# Fitting a nanobody to the strands of a DUF6941 protein

The surface covered by this nanobody consisted mainly of β-strands, with exposed backbone, a hydrophobic patch and a neighboring polar loop. It belonged to the target, a DUF6941 family protein from Streptomycetaceae, possibly represented here by a single domain.

Target sequence: MRASMMLCDSAESISDGKLNIYGAGWSVVSSPTPPCSVVIKLEVPWTMRNVPLRLALDLVDADGRKLGGVTGENDGVNPVPTAVPGVPLDSSLVVPVPSFPLAPGRYAWQLEINTEVPDGGYLGFTVR

Starting nanobody sequence: QVQLVESGGGLVQAGGSLRLSCAASGSVSGIVRMGWYRQAPGKQRELVAVINSGGSTNYADSVEGRSTISSDNAKNTVYLQLSSLKPEDTAVYYCNANVFVLSDDYDANRYWGQGTQVTVSS

Modelled complex:
Amino acid sequence: MRASMMLCDSAESISDGKLNIYGAGWSVVSSPTPPCSVVIKLEVPWTMRNVPLRLALDLVDADGRKLGGVTGENDGVNPVPTAVPGVPLDSSLVVPVPSFPLAPGRYAWQLEINTEVPDGGYLGFTVR
Amino acid sequence: QVQLVESGGGLVQAGGSLRLSCAASGSVSGIVRMGWYRQAPGKQRELVAVINSGGSTNYADSVEGRSTISSDNAKNTVYLQLSSLKPEDTAVYYCNANVFVLSDDYDANRYWGQGTQVTVSS
């Protein structure tokens, strides 16, 4: 299972599982952090389409300490009508994150799925 | 603190439809996803449907094709439309909200309603 993750100012789901992503392309912020979103695109192997997914998204500091996060659960992936058997399924998530104070330093968003960090499940950023 | 209030449950004939509503109040700005779980007598609580912030959805196989989850973000309210109801859909339906927090306690991130009974007669 692979993930692609991005910070943006905001995002929304539109038809056919697509996203509108606004104000992406940054990884350095000042404190207090601005309200923003973490966008996550999962590639789920076809063979896992019926496997329950437990998702955890954590904010971690440079020492690996968890500062906050959110969890969720999906009952596998619902294939769109155009899905091709044997081809990985896409699942996209938009996680809104409020403004909050952080000391200057390196931080990351870490994604776990069923207690494992997928390839691409780590998204670093810097607070100046 | 988020409070969740369900409505729309009741008794319905097989083949019928229901619309469940869940209104969220309190500290709603941090809600990342809302959804519905159900628990039938003698069974474990199971996911029915979820809608994430931004509008993406996920459905359990047992209700896929017979259900639609939607949101009215202005009212912080989520709806579950169930159709083609079967006696097997009889359960207590619980609203759930997951919230981002600055805490390592994940149990503090999840809120539940009191539940609403759905009963499908043959």

All structures and binding effects described here were predicted by computation, and none was measured. Residues are numbered sequentially along each chain, without an antibody numbering scheme. Each variant carried one mutation in the binder and was compared with the parent, the best design up to that point.

## 1. R33→K

Binder R33, in CDR1, lay against target G72 and E73 and hydrogen-bonded to N74 and the E73 backbone. Lysine was predicted to bind far worse. The variant could not be placed reliably on the target, so its contacts were unknown, but keeping a positive charge was apparently not enough.

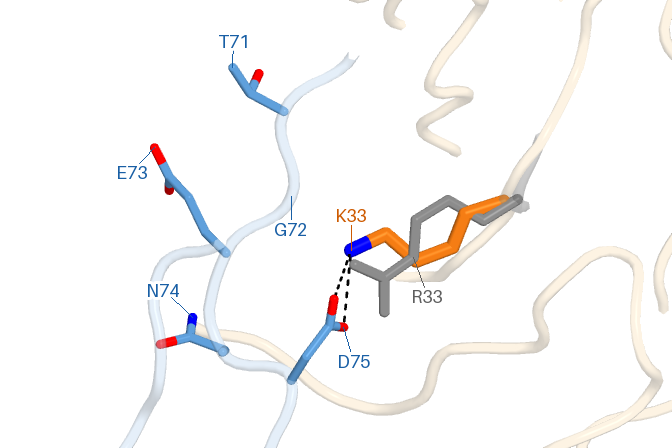
R33→K near target E73 and N74, with the old side chain gray, the new one orange and target residues blue. The close-ups each come from a single predicted structure, whose polar contacts are dashed; some don't hold up in repeat predictions, and the text doesn't count them.

## 2. R33→P

Proline replaced the same arginine beside target G72, E73 and N74. The calculation strongly disfavored it and again gave no trustworthy binding mode. Proline has little reach and no backbone NH, so it may have both emptied the site and distorted the binder's local fold.

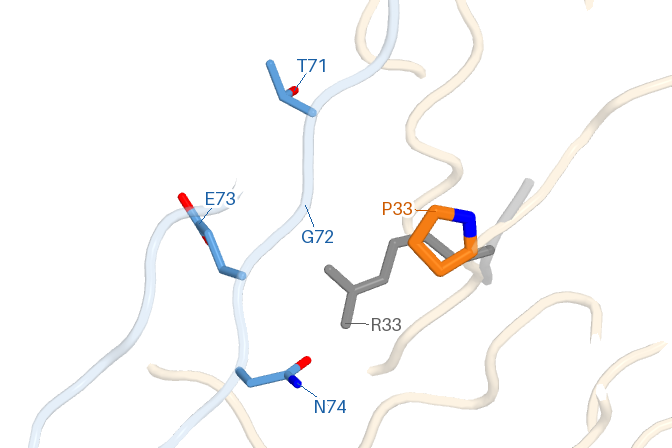
R33→P, overlaid on the parent's pose beside target T71 to N74.

## 3. F100→W

Binder F100, in CDR3, nestled among target G68, G69, V70, P98, F100 and W109. Tryptophan was predicted to be severely deleterious. No dependable complex emerged, although one plausible explanation is that the larger indole ring overfilled this hydrophobic site.

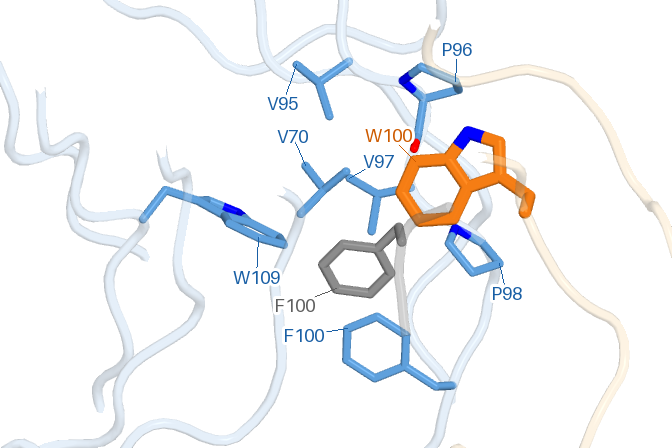
F100→W, superimposed on the parent's pose near target V70, P98, F100 and W109.

## 4. L102→V

Binder L102, also in CDR3, rested against target F100. Shortening it to valine was predicted to diminish binding sharply. Valine still reached that ring, while binder S56 and D61 lost hydrogen bonds to target S92 and D75. A smaller side chain may have filled the site less well, but the contacts did not clearly explain so large an effect.

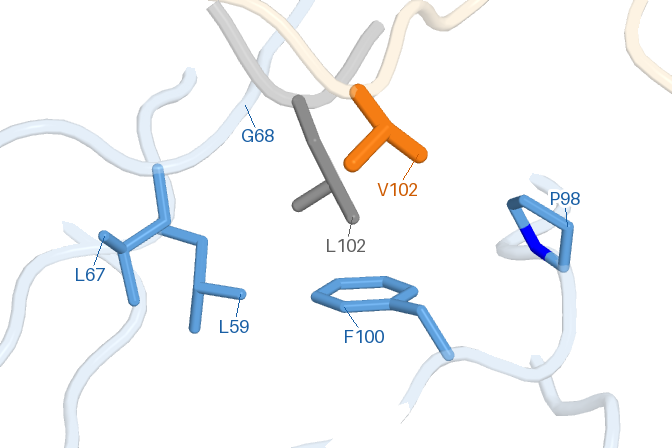
L102→V near target L67, P98 and F100.

## 5. N58→S

Binder N58, in CDR2, touched target N74 and hydrogen-bonded to N78 and the backbones of D75 and G76. The serine variant was predicted to bind better and became the parent.

Serine lay against D75 and kept the bond to its backbone. Binder N52 and S53 gained hydrogen bonds to the backbones of target S92 and V94, and binder V32 reached target L93. Some contacts disappeared, including the bond from binder R33 to target N74. The smaller residue probably let CDR2 settle differently along the target strand.

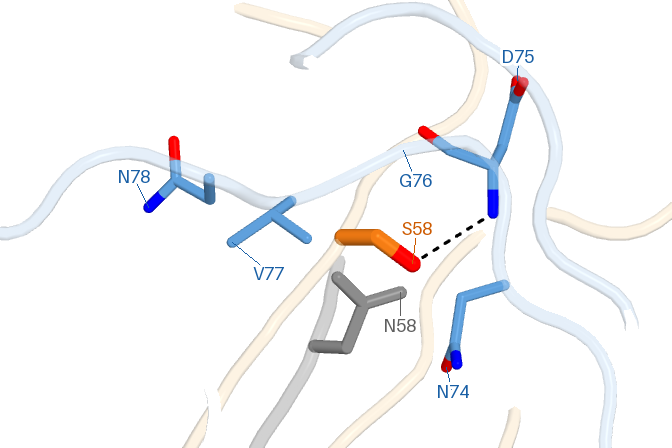
N58→S beside target residues N74 to N78.

## 6. S56→R

In the new parent, binder S56 touched and hydrogen-bonded to target S91. Arginine was heavily disfavored by the calculation. It still touched S91 and reached the backbones of target N78 and D90, but binder Y37 lost its hydrogen bond to target E73. Accommodating the long side chain may have shifted the wider interface.

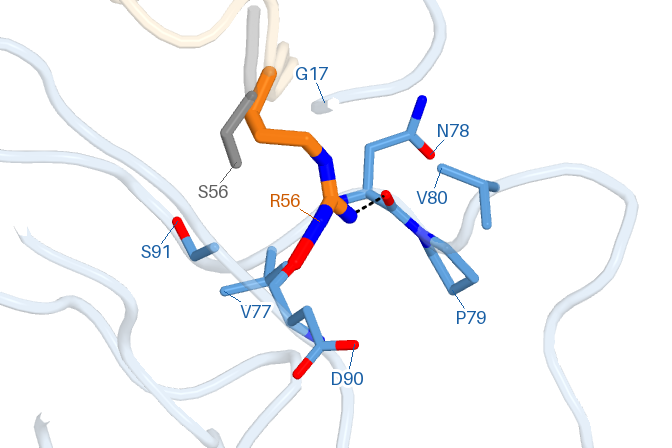
S56→R near target N78, D90 and S91.

## 7. N52→I

Binder N52 hydrogen-bonded to the backbone of target S92 and leaned on L93. With isoleucine, binding was predicted to be much worse. The L93 contact survived, but the hydrogen bond did not, and binder V32 also drew away from L93. Exposed target backbone seemed to need a polar partner here, even next to a leucine.

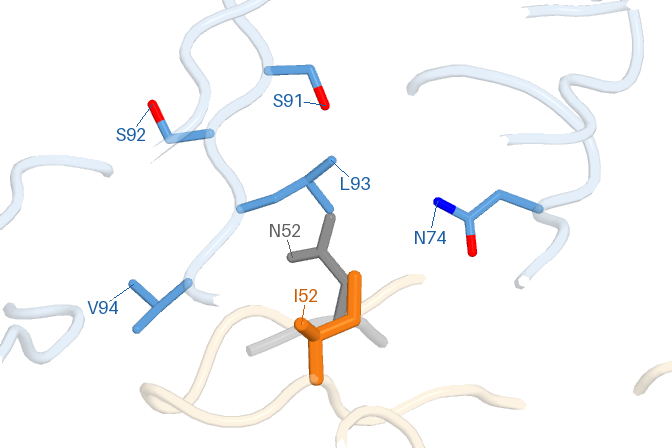
N52→I alongside target S92 and L93.

## 8. V99→I

Binder V99, in CDR3, only grazed target G69 and V70. Isoleucine was predicted to be neutral, and the parent was retained. The new side chain remained just as peripheral, so its extra carbon probably found little to bury. Elsewhere, binder R110 approached the similarly charged target R54.

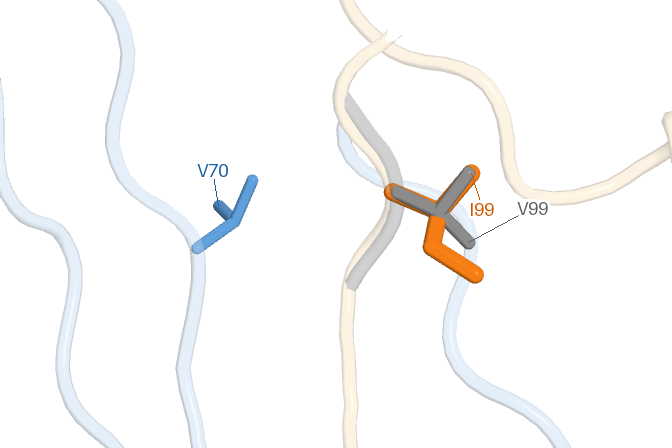
V99→I near target V70.

## 9. Y59→V

Binder Y59, in CDR2, lay against target N78. The calculation showed no clear preference between tyrosine and valine, so tyrosine stayed. Valine merely brushed target D75 and N78, while binder S58 gained contact with target G76. The aromatic ring apparently contributed little that could not be replaced.

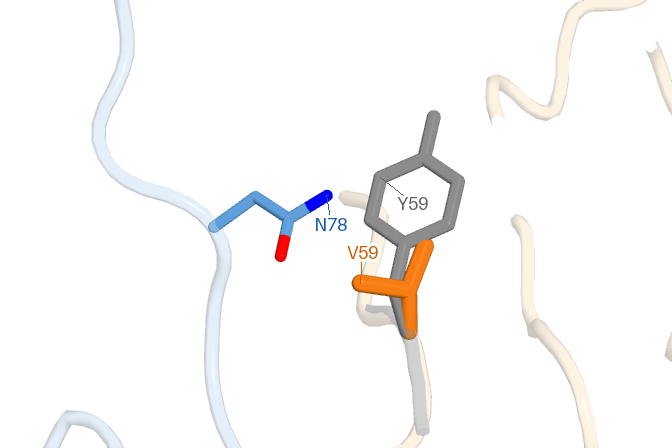
Y59→V next to target N78.

## 10. G54→T

Binder G54, in CDR2, used its backbone to hydrogen-bond to target S13. Threonine was predicted to bind worse. It touched target L19, S92, L93 and V94 and hydrogen-bonded to S92, but the S13 bond vanished, as did the hold of binder S56 on target S91. Despite its new contacts, a branched residue may have strained a turn suited to glycine.

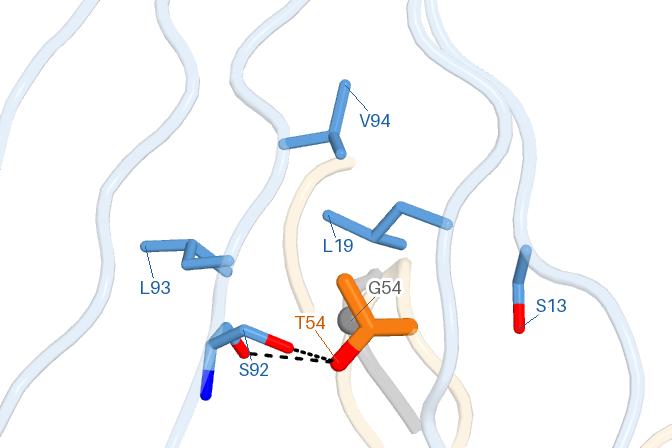
G54→T among target S13, L19 and S92 to V94.

## 11. S103→T

Binder S103, in CDR3, formed a backbone-to-backbone hydrogen bond with target L67. The mutation to threonine was predicted to leave binding essentially unchanged and was not carried forward. The bond persisted, as might be expected of an interaction that did not involve the side chain.

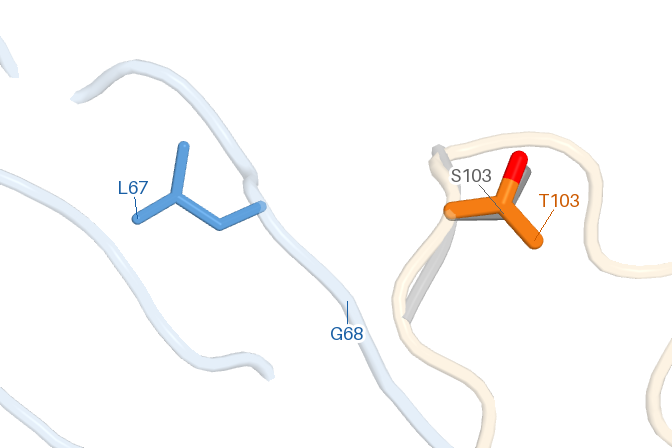
S103→T beside target L67 and G68.

## 12. R33→Y

In the serine-bearing parent, binder R33 still lay against target G72 and E73 and bonded to the E73 backbone. Tyrosine was predicted to boost binding, and this variant became the parent.

The ring covered target T71, G72 and L93, while binder S58 gained contact with target N74 and a hydrogen bond to the G76 backbone. Glycine leaves a flat opening on a strand, which a ring can cover well. Shape therefore seemed to matter more than charge. Lysine and proline, tested in the earlier parent, lacked the planar group shared by arginine and tyrosine.

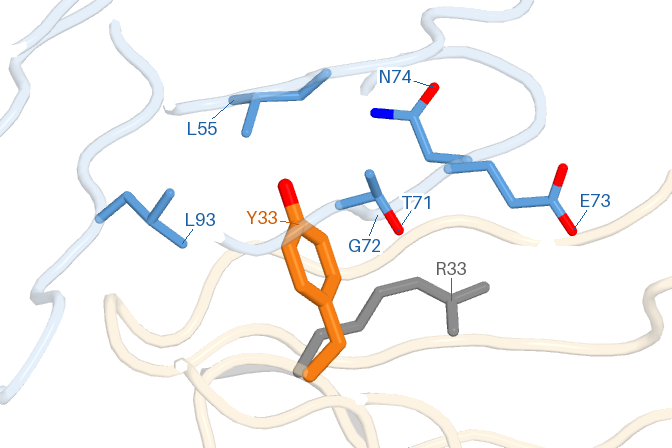
R33→Y near target T71, G72 and L93.

## 13. S58→H

Binder S58 now touched target N74 and hydrogen-bonded to the backbones of D75 and G76. Histidine was predicted to be highly deleterious. It contacted N74 and G76 but made neither bond, and binder T57 lost a hydrogen bond to target N78. Together with the earlier preference for serine over asparagine, this suggested a tight space suited to a small polar group.

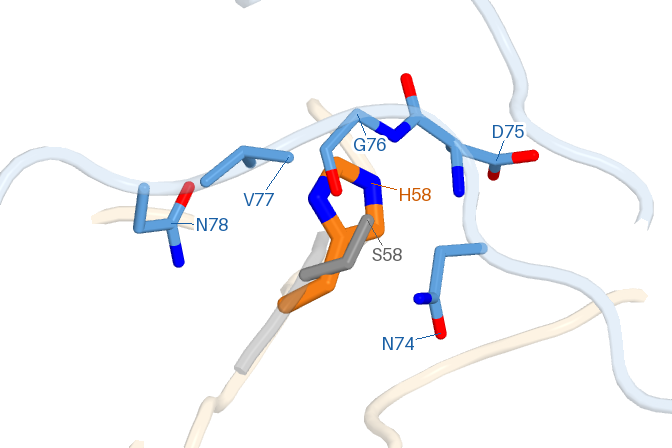
S58→H beside target N74, D75 and G76.

## 14. S53→L

Binder S53, in CDR2, sat against target V94 and hydrogen-bonded to its backbone. The calculation disfavored leucine by a wide margin. Leucine touched target V94 and P96, and binder S56 gained a bond to the target S92 backbone. These contacts apparently could not make up for the missing hydroxyl.

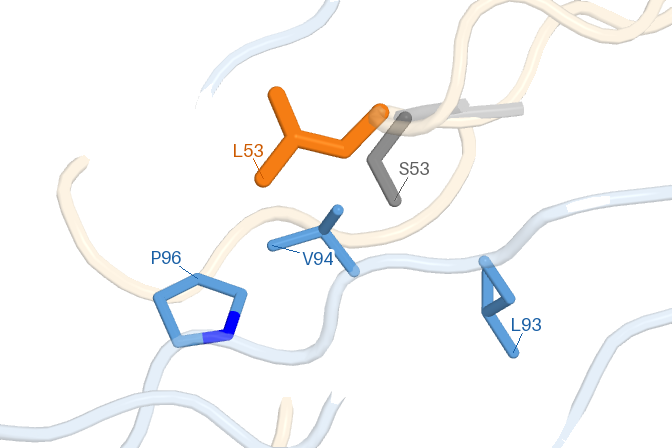
S53→L near target V94 and P96.

## 15. S53→M

Methionine replaced the same serine, the hydrogen-bond partner of the target V94 backbone. It too was predicted to bind far worse. It made only glancing contact with target S13, while binder V32, T57 and F100 lost contacts with target L93, N78 and V95, respectively. Since both branched and flexible hydrophobes fared poorly, the position probably required serine's small size, its hydroxyl or both.

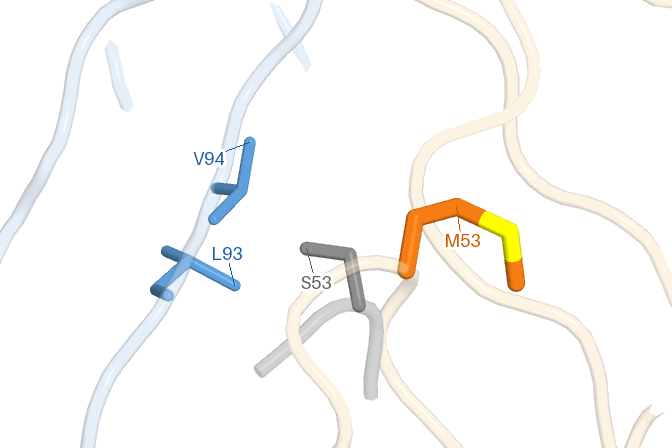
S53→M near target L93 and V94.

## 16. L102→I

Binder L102 still rested against target F100. Isoleucine was predicted to be neutral, so leucine was kept. The contact remained intact. Isoleucine branches like valine but matches leucine in size, suggesting that valine's earlier penalty came from lost bulk, although the parents differed.

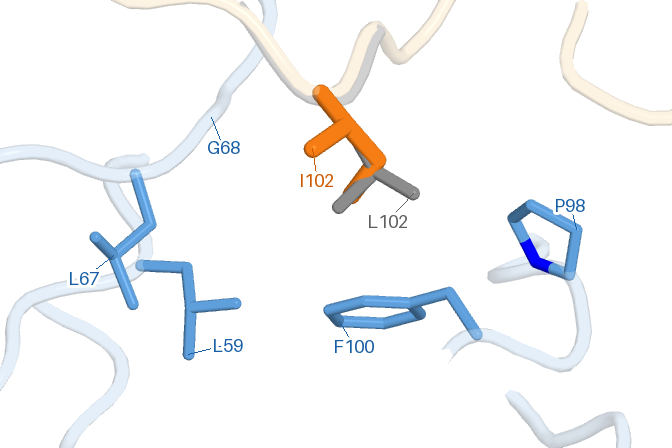
L102→I near target L67, P98 and F100.

## What the predictions favored

The best design combined N58→S and R33→Y. It was predicted to bind better than the starting nanobody, and its interface was modelled with confidence.

Final nanobody sequence: QVQLVESGGGLVQAGGSLRLSCAASGSVSGIVYMGWYRQAPGKQRELVAVINSGGSTSYADSVEGRSTISSDNAKNTVYLQLSSLKPEDTAVYYCNANVFVLSDDYDANRYWGQGTQVTVSS

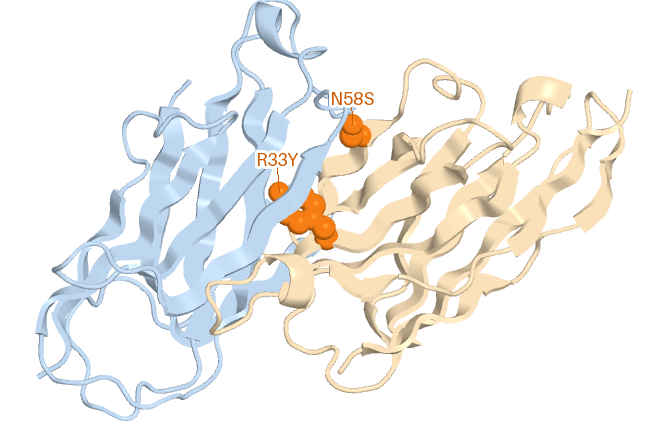
The final complex, with the target pale blue, the binder pale orange and the mutated side chains as orange spheres.

On the hydrophobic surface, the predictions favored tyrosine at binder position 33 over target T71, G72 and L93, phenylalanine at 100 beside target P98 and W109, and a leucine-sized residue at 102 against target F100. Binder V101 and S103 paired with the target strand through their backbones. Binder Y37 and R110 engaged target E73, and Y106 bonded to target D58, though these three were never varied.

In CDR2, the predictions favored compact residues able to make hydrogen bonds: N52 and S53 for the backbone of target S92 and V94, G54 for target S13, S56 for target S91, and S58 for the backbone of target D75 and G76. Binder positions 59, 99 and 103 tolerated the mutations tried. The changes to avoid were lysine or proline at 33, tryptophan at 100, valine at 102, and bulkier or more hydrophobic replacements for the small CDR2 residues facing the target.